Student: The surface this antibody Fv covers mixes acidic side chains with aromatic and aliphatic ones, on a DUF2442 domain-containing protein from Chromatiaceae.

The target sequence is: MDWDVKEAHVLEHGCIYVKFADGLEGKVRFQPTAYRGVFAKLRDPAEFNKLMVNGYFVTWPGELDLAPDAMHEQIEQSGEWIIH

The starting design is: VH: EVQLQESGPSLVKPSQTLSLTCSVTGDPRRAKRPSWIRKFPGNKLEYMGYINFRGNTKYHPSLKSRISITRDTSKNQYYLQLNSVTTEDTATYYCASRALSVWGAGTTVTVSS VL: DIVLTQSPATLSVTPGDSVSLSCRASQSVSFNLHWYQQKSHESPRLLIKYASETLSGIPSRFSGSGSGTDFTLSINSVETEDFGMYFCQQLLISLRTFGGGTKLEIK

The two are predicted to dock like this:
């Protein structure tokens, strides 16, 4: 099982497409309640759109990321990872 | 079944470099992404960082200037290097597999003059 | 950082008691919380995944519940082998954090 993120991009504010190096693909979806704490700046669509894949991680400026193993497991189980 | 074992010195002097090895046996494919974790006196656990299948690393921000995690793919070994240690780096050091489901036995390192 | 606060710090019980251990996160981690047990002179052992997901080889007396910021590990009828430290750990972001732990000890 390979959690390395090969590709990711924004589909719309709060929704990301992700493809892993092992071929698994799916979506990460932010609920409106998720935009607080470490994710607070992502409430702004301009900040959300700064998503990048860096070193096989999904990241935003300021060293913000998502855990790739949790992402892979949730997408494998249900096709998407919903962050509340 | 996968097993992990930490090895290295038990005593390191301040300002020196702490170097530890995590050796993986059994099914090394399940342990290709070991993390390093340490447990301080007083039972606090700190996630130090990990290395992915491509050799990219992610480190705890407080350690980022001093830490290096590397691997030797031919030996199924993973290495932790922590530079410029102080007495606050005294801890039990663990390597652990994917999702932290399998842990090594740990190795206690004391930083003291 | 996502800070996890565990309470109580120490819980003294008699074998056979049922107990609940609390973990509170400084922000929602959704269901992305694991529980670990660490007995004296042993490595941590994974007990519960993703707040409530059970694992093969873990006694059924262990269960987890909660989501968001408030999580509970329950032990139904504590056995003598259950005494030790319990830690929660978030995995929402790649920099994982652990709670300060709860020590379960014999009364």
């Amino acid at each position: 099982m390979d959690w390395d993120v090969k590709e990711a991009h924004v589909l719309e504010h709060g929704c990301i497409y992700v493809k892993f190096a092992d071929g698994l693909e799916g979506k990460v979806r932010f609920q409106p309640t998720a935009y607080r704490g470490v994710f607070a700046k992502l409430r702004d669509p301009a900040e959300f759109n700064k998503l990048m894949v860096n070193g096989y991680f999904v990241t935003w400026p300021g060293e913000l990321d998502l855990a790739p193993d949790a992402m892979h497991e949730q997408i494998e189980q249900s096709g998407e990872w919903i962050i509340h | 079944e996968v097993q992990l074992q930490e090895s290295g010195p038990s005593l390191v002097k301040p300002s020196q470099t702490l170097s530890l090895t995590c050796s993986v046996t059994g099914d090394p494919r399940r342990a290709k992404r070991p993390s390093w974790i340490r447990k301080f006196p007083g039972n606090k656990l700190e996630y130090m960082g990990y290395i992915n299948f491509r050799g990219n690393t992610k480190y705890h921000p407080s350690l980022k200037s001093r830490i290096s995690i590397t691997r030797d793919t031919s030996k199924n070994q993973y290495y932790l290097q922590l530079n410029s240690v102080t007495t606050e780096d005294t801890a039990t050091y663990y390597c652990a597999s994917r999702a932290l489901s399998v842990w090594g036995a740990g190795t206690t390192v004391t930083v003291s003059s | 950082d996502i800070v996890l606060t565990q309470s109580p710090a120490t819980l003294s019980v008699t074998p056979g008691d049922s107990v609940s251990l609390s973990c509170r996160a400084s922000q929602s981690v959704s269901f992305n919380l694991h529980w670990y047990q660490q007995k004296s002179h042993e490595s941590p052992r994974l007990l519960i995944k993703y707040a409530s997901e059970t694992l093969s080889g873990i006694p059924s007396r262990f269960s987890g519940s909660g989501s968001g910021t408030d999580f509970t590990l329950s032990i139904n009828s504590v056995e003598t082998e259950d005494f030790g430290m319990y830690f929660c750990q978030q995995l929402l972001i790649s920099l994982r954090t652990f709670g300060g732990g709860t020590k379960l000890e014999i009364k």

How does the Fv sit there?

Tutor: VH lies over the target's N-terminus and the loop around Gly55. VL covers Phe39, the stretch from Asp65 to Glu73, and the C-terminal end. Numbering is sequential along each chain, and residues without a VH or VL label are the target's. All structures and binding effects here, however believable, are computed rather than measured. Each trial is compared with the parent, the best design so far.

Student: The first trial is VL p.Ile93Leu, in CDR-L3, where isoleucine rests on Phe39. What happens?

Tutor: It comes out ahead in the prediction and becomes the parent. Leucine keeps Phe39 and also touches Val38. Moving the branch away from the backbone probably suits this hydrophobic patch.

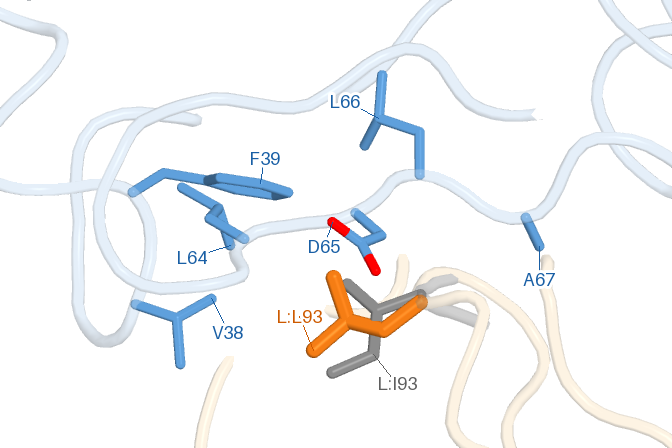
VL p.Ile93Leu near Val38 and Phe39, with the old side chain gray, the new one orange and target residues blue. Here and below, any dashes link polar atoms that lie close in one sampled model; some don't hold up in repeat predictions, and the text doesn't count them.

Student: Next are VL p.Asn32Ser and p.Leu92Phe. VL Asn32, in CDR-L1, hydrogen-bonds to Trp81. VL Leu92 nestles against Phe39, Trp81 and Ile83, and its backbone pairs with that of Ala67.

Tutor: The pair falls far behind in the prediction, with no reliable placement on the target. A ring may not fit the leucine's space, though either swap could be responsible.

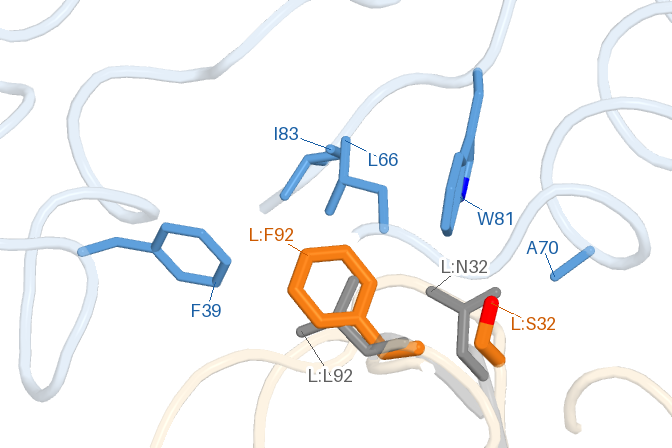
VL p.Leu92Phe and p.Asn32Ser, with Phe39, Trp81 and Ile83.

Student: What about VH p.Phe53Tyr with VL p.Tyr50Gly? The phenylalanine, in CDR-H2, lies against Asp4. The tyrosine, in CDR-L2, touches Ala70 and hydrogen-bonds to Glu73.

Tutor: This comes out behind in the prediction. VH Tyr53 adds a hydrogen bond to Asp4, but VL Gly50 makes no lasting contact, and VH Arg98 loses its salt bridge to Asp4. The losses plausibly outweigh the new bond.

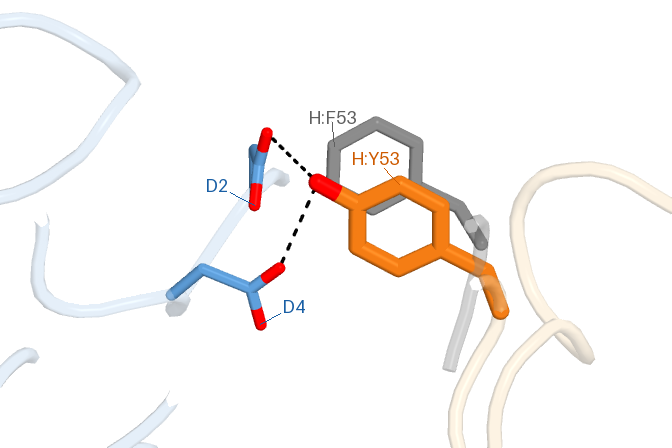
VH p.Phe53Tyr beside Asp2 and Asp4.

Student: Now VH p.Phe53Leu with VL p.Leu92Tyr, changing the ring against Asp4 and the leucine among Phe39, Trp81 and Ile83.

Tutor: The prediction puts it far behind, and the binding arrangement becomes uncertain. Crowding by a ring at VL 92 is again a candidate, but the swaps cannot be separated here.

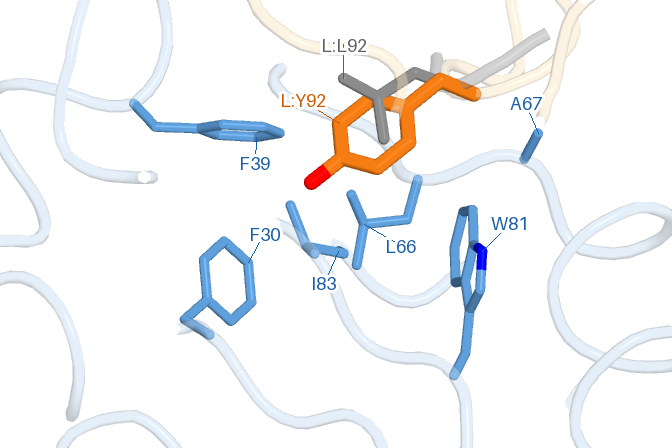
VL p.Leu92Tyr laid onto the parent's pose, near Phe39, Trp81 and Ile83.

Student: And VL p.Ser30Tyr with p.Tyr50Phe? The serine, in CDR-L1, hydrogen-bonds to the His84 backbone, while the tyrosine meets Ala70 and Glu73.

Tutor: They come out well behind in the prediction, without a dependable pose. Phenylalanine lacks the hydroxyl to bond with Glu73, and tyrosine may be too bulky beside His84. Either could matter.

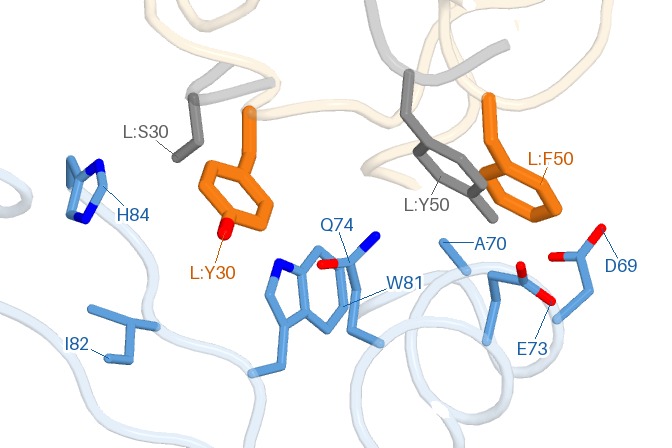
VL p.Tyr50Phe and p.Ser30Tyr, with Glu73, Trp81 and His84.

Student: Take VH p.Arg33Tyr and p.Asn52Ser. In the parent, the CDR-H1 arginine forms salt bridges with Asp2 and Asp4 and bonds to the Met1 backbone. The asparagine touches Tyr56.

Tutor: The prediction has them about level with the parent, which stays. VH Tyr33 leans on Trp3 and hydrogen-bonds to its backbone and to Asp4, while VH Ser52 still touches Tyr56. The new contacts may simply offset the lost charge pairs.

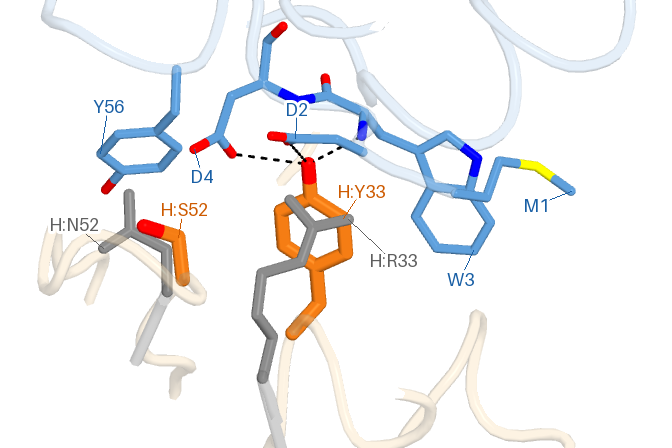
VH p.Arg33Tyr and p.Asn52Ser, with Asp2, Trp3, Asp4 and Tyr56.

Student: What of VH p.Lys58Asp with VL p.Leu92Trp? The CDR-H2 lysine pairs with Glu63 and Asp65, and the leucine sits in its hydrophobic cluster.

Tutor: That design lands far behind in the prediction and finds no convincing pose. Aspartate would face two like charges, and tryptophan is much larger than leucine, so both are suspects.

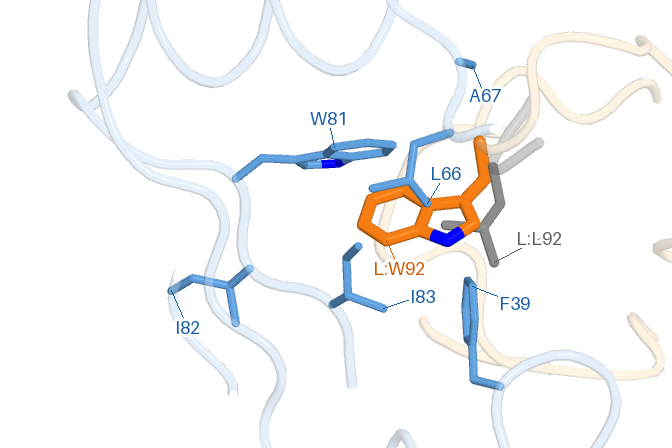
VL p.Leu92Trp laid onto the parent's pose, near Phe39, Trp81 and Ile83.

Student: Then VH p.Arg33Leu with VL p.Ser94Thr. The arginine holds Asp2 and Asp4. The CDR-L3 serine touches Phe57 and hydrogen-bonds to Asp65.

Tutor: Together they come out ahead in the prediction, and both carry forward. VL Thr94 keeps the serine's partners, while VH Leu33 has no steady hold on the target. Nearby, VH Asn52 and VH Asn56 pick up Gly55. Threonine's methyl may improve the fit, but the contacts don't clearly explain the gain. The arginine's salt bridges appear dispensable.

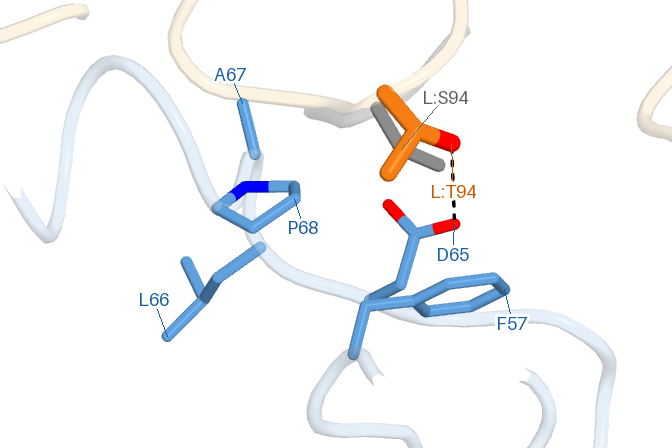
VL p.Ser94Thr beside Phe57 and Asp65.

Student: How about VL p.Ser30Leu and p.Leu91Asn? The serine bonds to the His84 backbone, and the CDR-L3 leucine rests on Ala70.

Tutor: The prediction places this ahead, making it the new parent. VL Leu30 spreads across Trp81, Ile83 and His84, and VL Asn91 hydrogen-bonds to Asp69. Each seems to match its surroundings, a hydrocarbon on a largely nonpolar patch and an amide beside a carboxylate, though neither is tested alone.

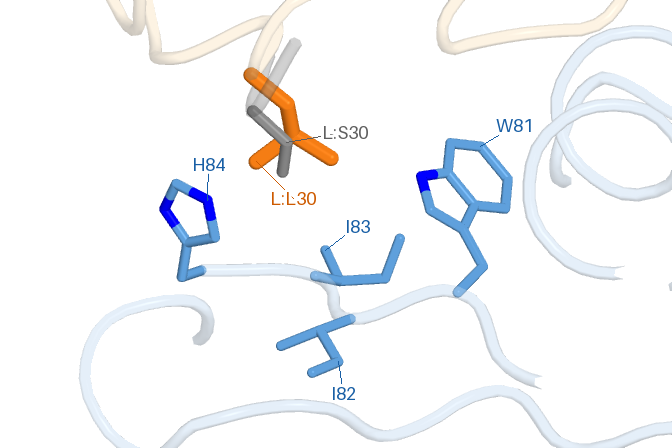
VL p.Ser30Leu with Trp81, Ile83 and His84.

Student: Next, VL p.Asn91Asp and p.Leu92Ile. The asparagine has that bond to Asp69, and the leucine contacts Phe39, Trp81 and the Ala67 backbone.

Tutor: They come out far behind in the prediction, with no trustworthy pose. Aspartate would trade a hydrogen-bond donor for a charge that repels Asp69. Isoleucine branches closer to the backbone and may fit poorly too.

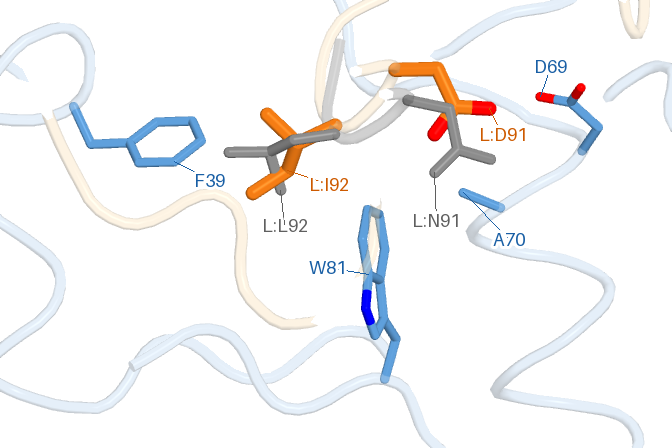
VL p.Leu92Ile and p.Asn91Asp, with Phe39, Asp69 and Trp81.

Student: And VL p.Asn32Tyr with p.Arg96Lys? The asparagine now only grazes Ala70 and Trp81. The arginine, in CDR-L3, forms a salt bridge with Asp69.

Tutor: This pair trails far behind in the prediction. VL Tyr32 meets Ala70 and hydrogen-bonds to Gln74 and Trp81, but VL Lys96 loses Asp69 and just brushes Ala67. Lysine may lack the necessary reach, although the tyrosine could also be costly.

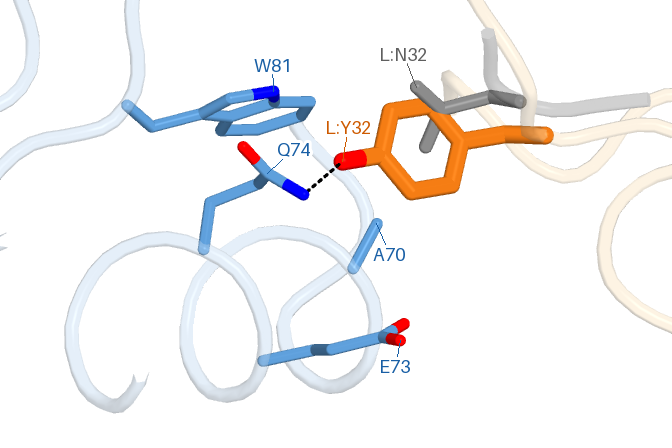
VL p.Asn32Tyr with Ala70, Gln74 and Trp81.

Student: What does VL p.Leu92Tyr do alone, replacing the leucine against Phe39 and Trp81?

Tutor: It comes out far behind in the prediction, again with no settled pose. This time the swap is isolated. Since every design replacing this leucine fares similarly, the site probably needs its particular size and shape.

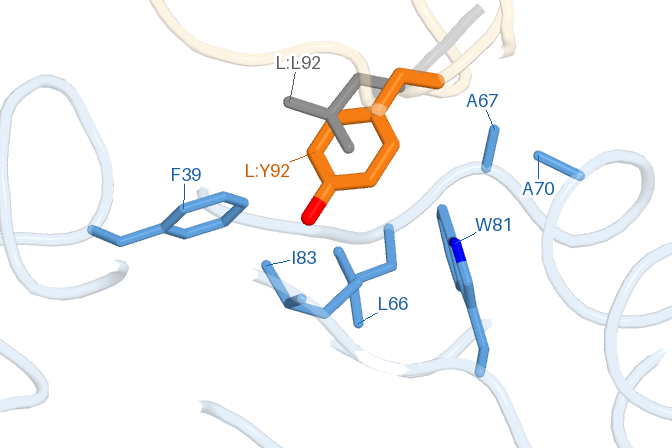
VL p.Leu92Tyr laid onto the parent's pose, near Phe39, Ala67 and Trp81.

Student: Now VH p.Phe53Leu and p.Asn56Tyr, both in CDR-H2. The phenylalanine hardly reaches Asp4 in this parent, and the asparagine touches Gly55.

Tutor: These come out ahead in the prediction and join the parent. VH Tyr56 lies across the target's Gly55, Tyr56 and Phe57, VH Leu53 touches Asp2, and VH Asn52 gains a hydrogen bond to Asp4. A broad ring plausibly suits that aromatic loop, though the credit cannot be divided.

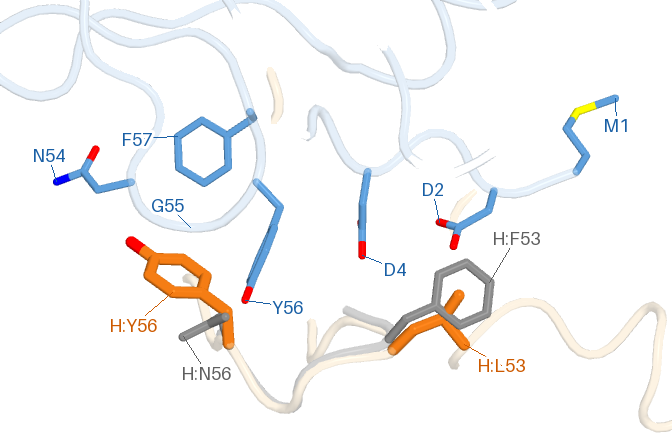
VH p.Asn56Tyr and p.Phe53Leu, with the target's Asp2, Gly55, Tyr56 and Phe57.

Student: What about VH p.Asn52Pro with VL p.Ser28Leu? The asparagine bonds to Asp4, while the CDR-L1 serine skims Arg36 and His84.

Tutor: In the prediction they drop far behind. VH Pro52 touches the target's Tyr56 and VL Leu28 meets Arg36, but the Asp4 bond goes, along with VH Arg54's salt bridges to Asp2 and Asp4. Proline may reshape CDR-H2, though its effect is not isolated.

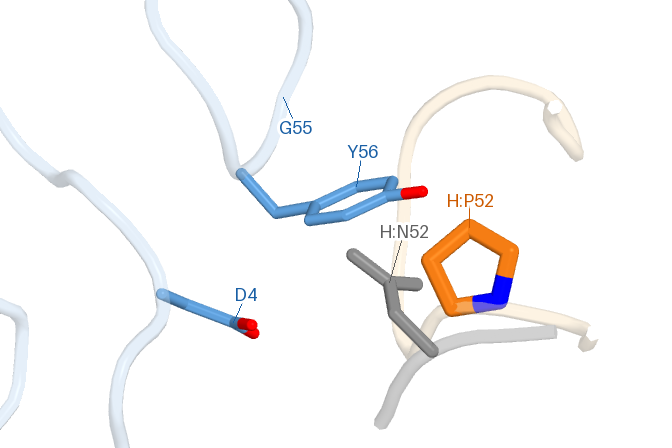
VH p.Asn52Pro near the target's Asp4, Gly55 and Tyr56.

Student: And VL p.Arg96Ser alone, at the arginine paired with Asp69?

Tutor: Far behind is where the prediction leaves it. Serine makes no stable target contact, and VH Arg98 also loses Asp4. With the lysine result, this suggests that arginine's long, charged side chain is an important anchor.

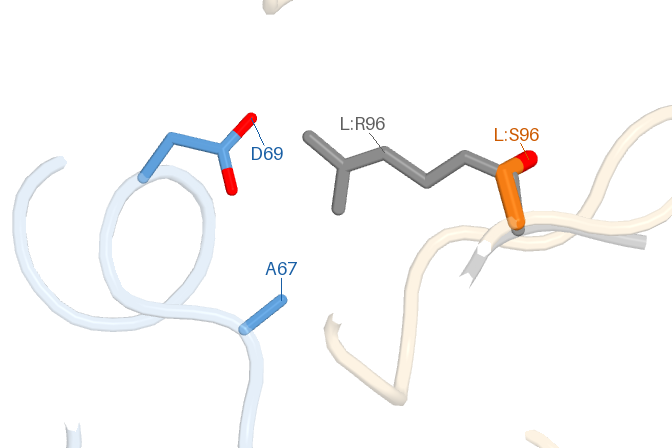
VL p.Arg96Ser with Ala67 and Asp69.

Student: How does VL p.Asn32Tyr fare by itself, where asparagine has only slight contact with Ala70 and Trp81?

Tutor: It comes out a long way behind in the prediction. Tyrosine presses on both and hydrogen-bonds to Trp81, but VL Leu30 loses Trp81 and VH Lys58 loses Phe57. The ring may displace more useful contacts. So the earlier setback with this swap cannot be pinned on the lysine alone.

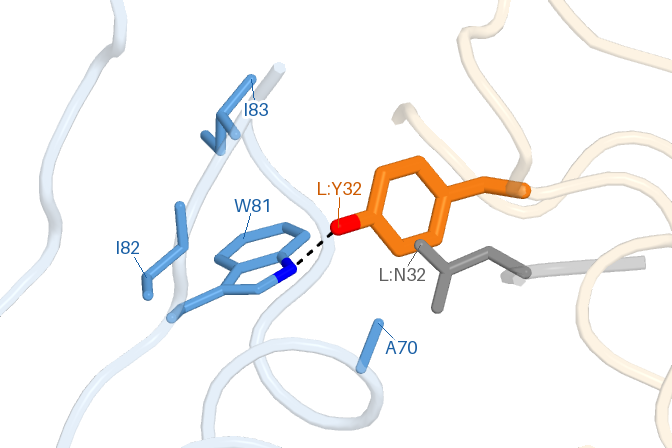
VL p.Asn32Tyr beside Ala70 and Trp81.

Student: Then VH p.Asn52Gly with VL p.Arg96Ser, changing partners of Asp4 and Asp69?

Tutor: The prediction sets this far behind. Neither new residue keeps a steady target contact. VH Arg98 switches from Asp4 to Asp69, apparently without making up the loss. The serine swap is already costly alone, so glycine's share is unclear.

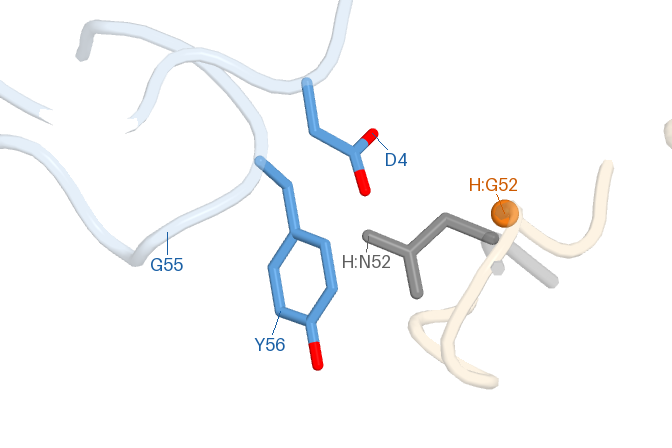
VH p.Asn52Gly near the target's Asp4, Gly55 and Tyr56.

Student: Which design is best overall?

Tutor: The one carrying VH p.Arg33Leu, p.Phe53Leu and p.Asn56Tyr with VL p.Ser30Leu, p.Leu91Asn, p.Ile93Leu and p.Ser94Thr. It comes out far ahead of the start in the prediction, with a confidently modelled interface.

Its sequence is: VH: EVQLQESGPSLVKPSQTLSLTCSVTGDPRRAKLPSWIRKFPGNKLEYMGYINLRGYTKYHPSLKSRISITRDTSKNQYYLQLNSVTTEDTATYYCASRALSVWGAGTTVTVSS VL: DIVLTQSPATLSVTPGDSVSLSCRASQSVLFNLHWYQQKSHESPRLLIKYASETLSGIPSRFSGSGSGTDFTLSINSVETEDFGMYFCQQNLLTLRTFGGGTKLEIK

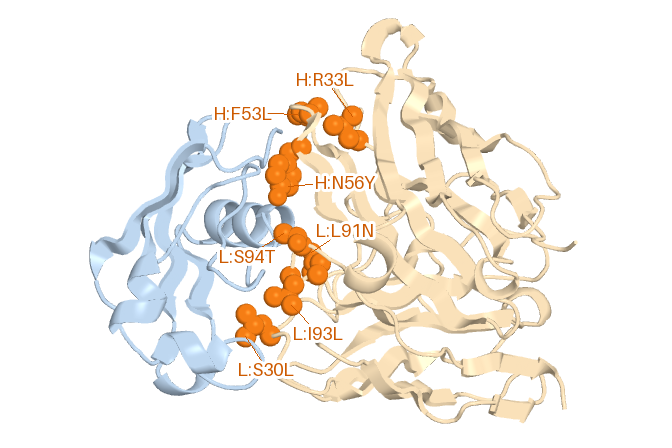
The whole final complex, with the target pale blue, the binder pale orange and side chains that differ from the start as orange spheres.

Student: So what does this target want from a binder?

Tutor: The predictions favor a CDR-L3 that combines close hydrophobic fit with partners for acids. The clearest requirements are leucine at VL 92, against Phe39 and Trp81, and arginine at VL 96, paired with Asp69. Leucine at VL 93 helps on Phe39.

Other favored choices come from paired swaps and are less certain: asparagine at VL 91 for Asp69, threonine at VL 94 for Asp65 and Phe57, leucine at VL 30 over Trp81 and Ile83, and tyrosine at VH 56 on the Gly55 loop. The best design also keeps VH Asn52, Arg54, Lys58 and Arg98 facing the target's acids, and VL Tyr50 against Glu73.

The predictions argue against rings at VL 92, tyrosine at VL 32, shortening VL Arg96 and, more tentatively, new acids beside Asp65 or Asp69. An added contact seems worthwhile only when it leaves the important ones in place.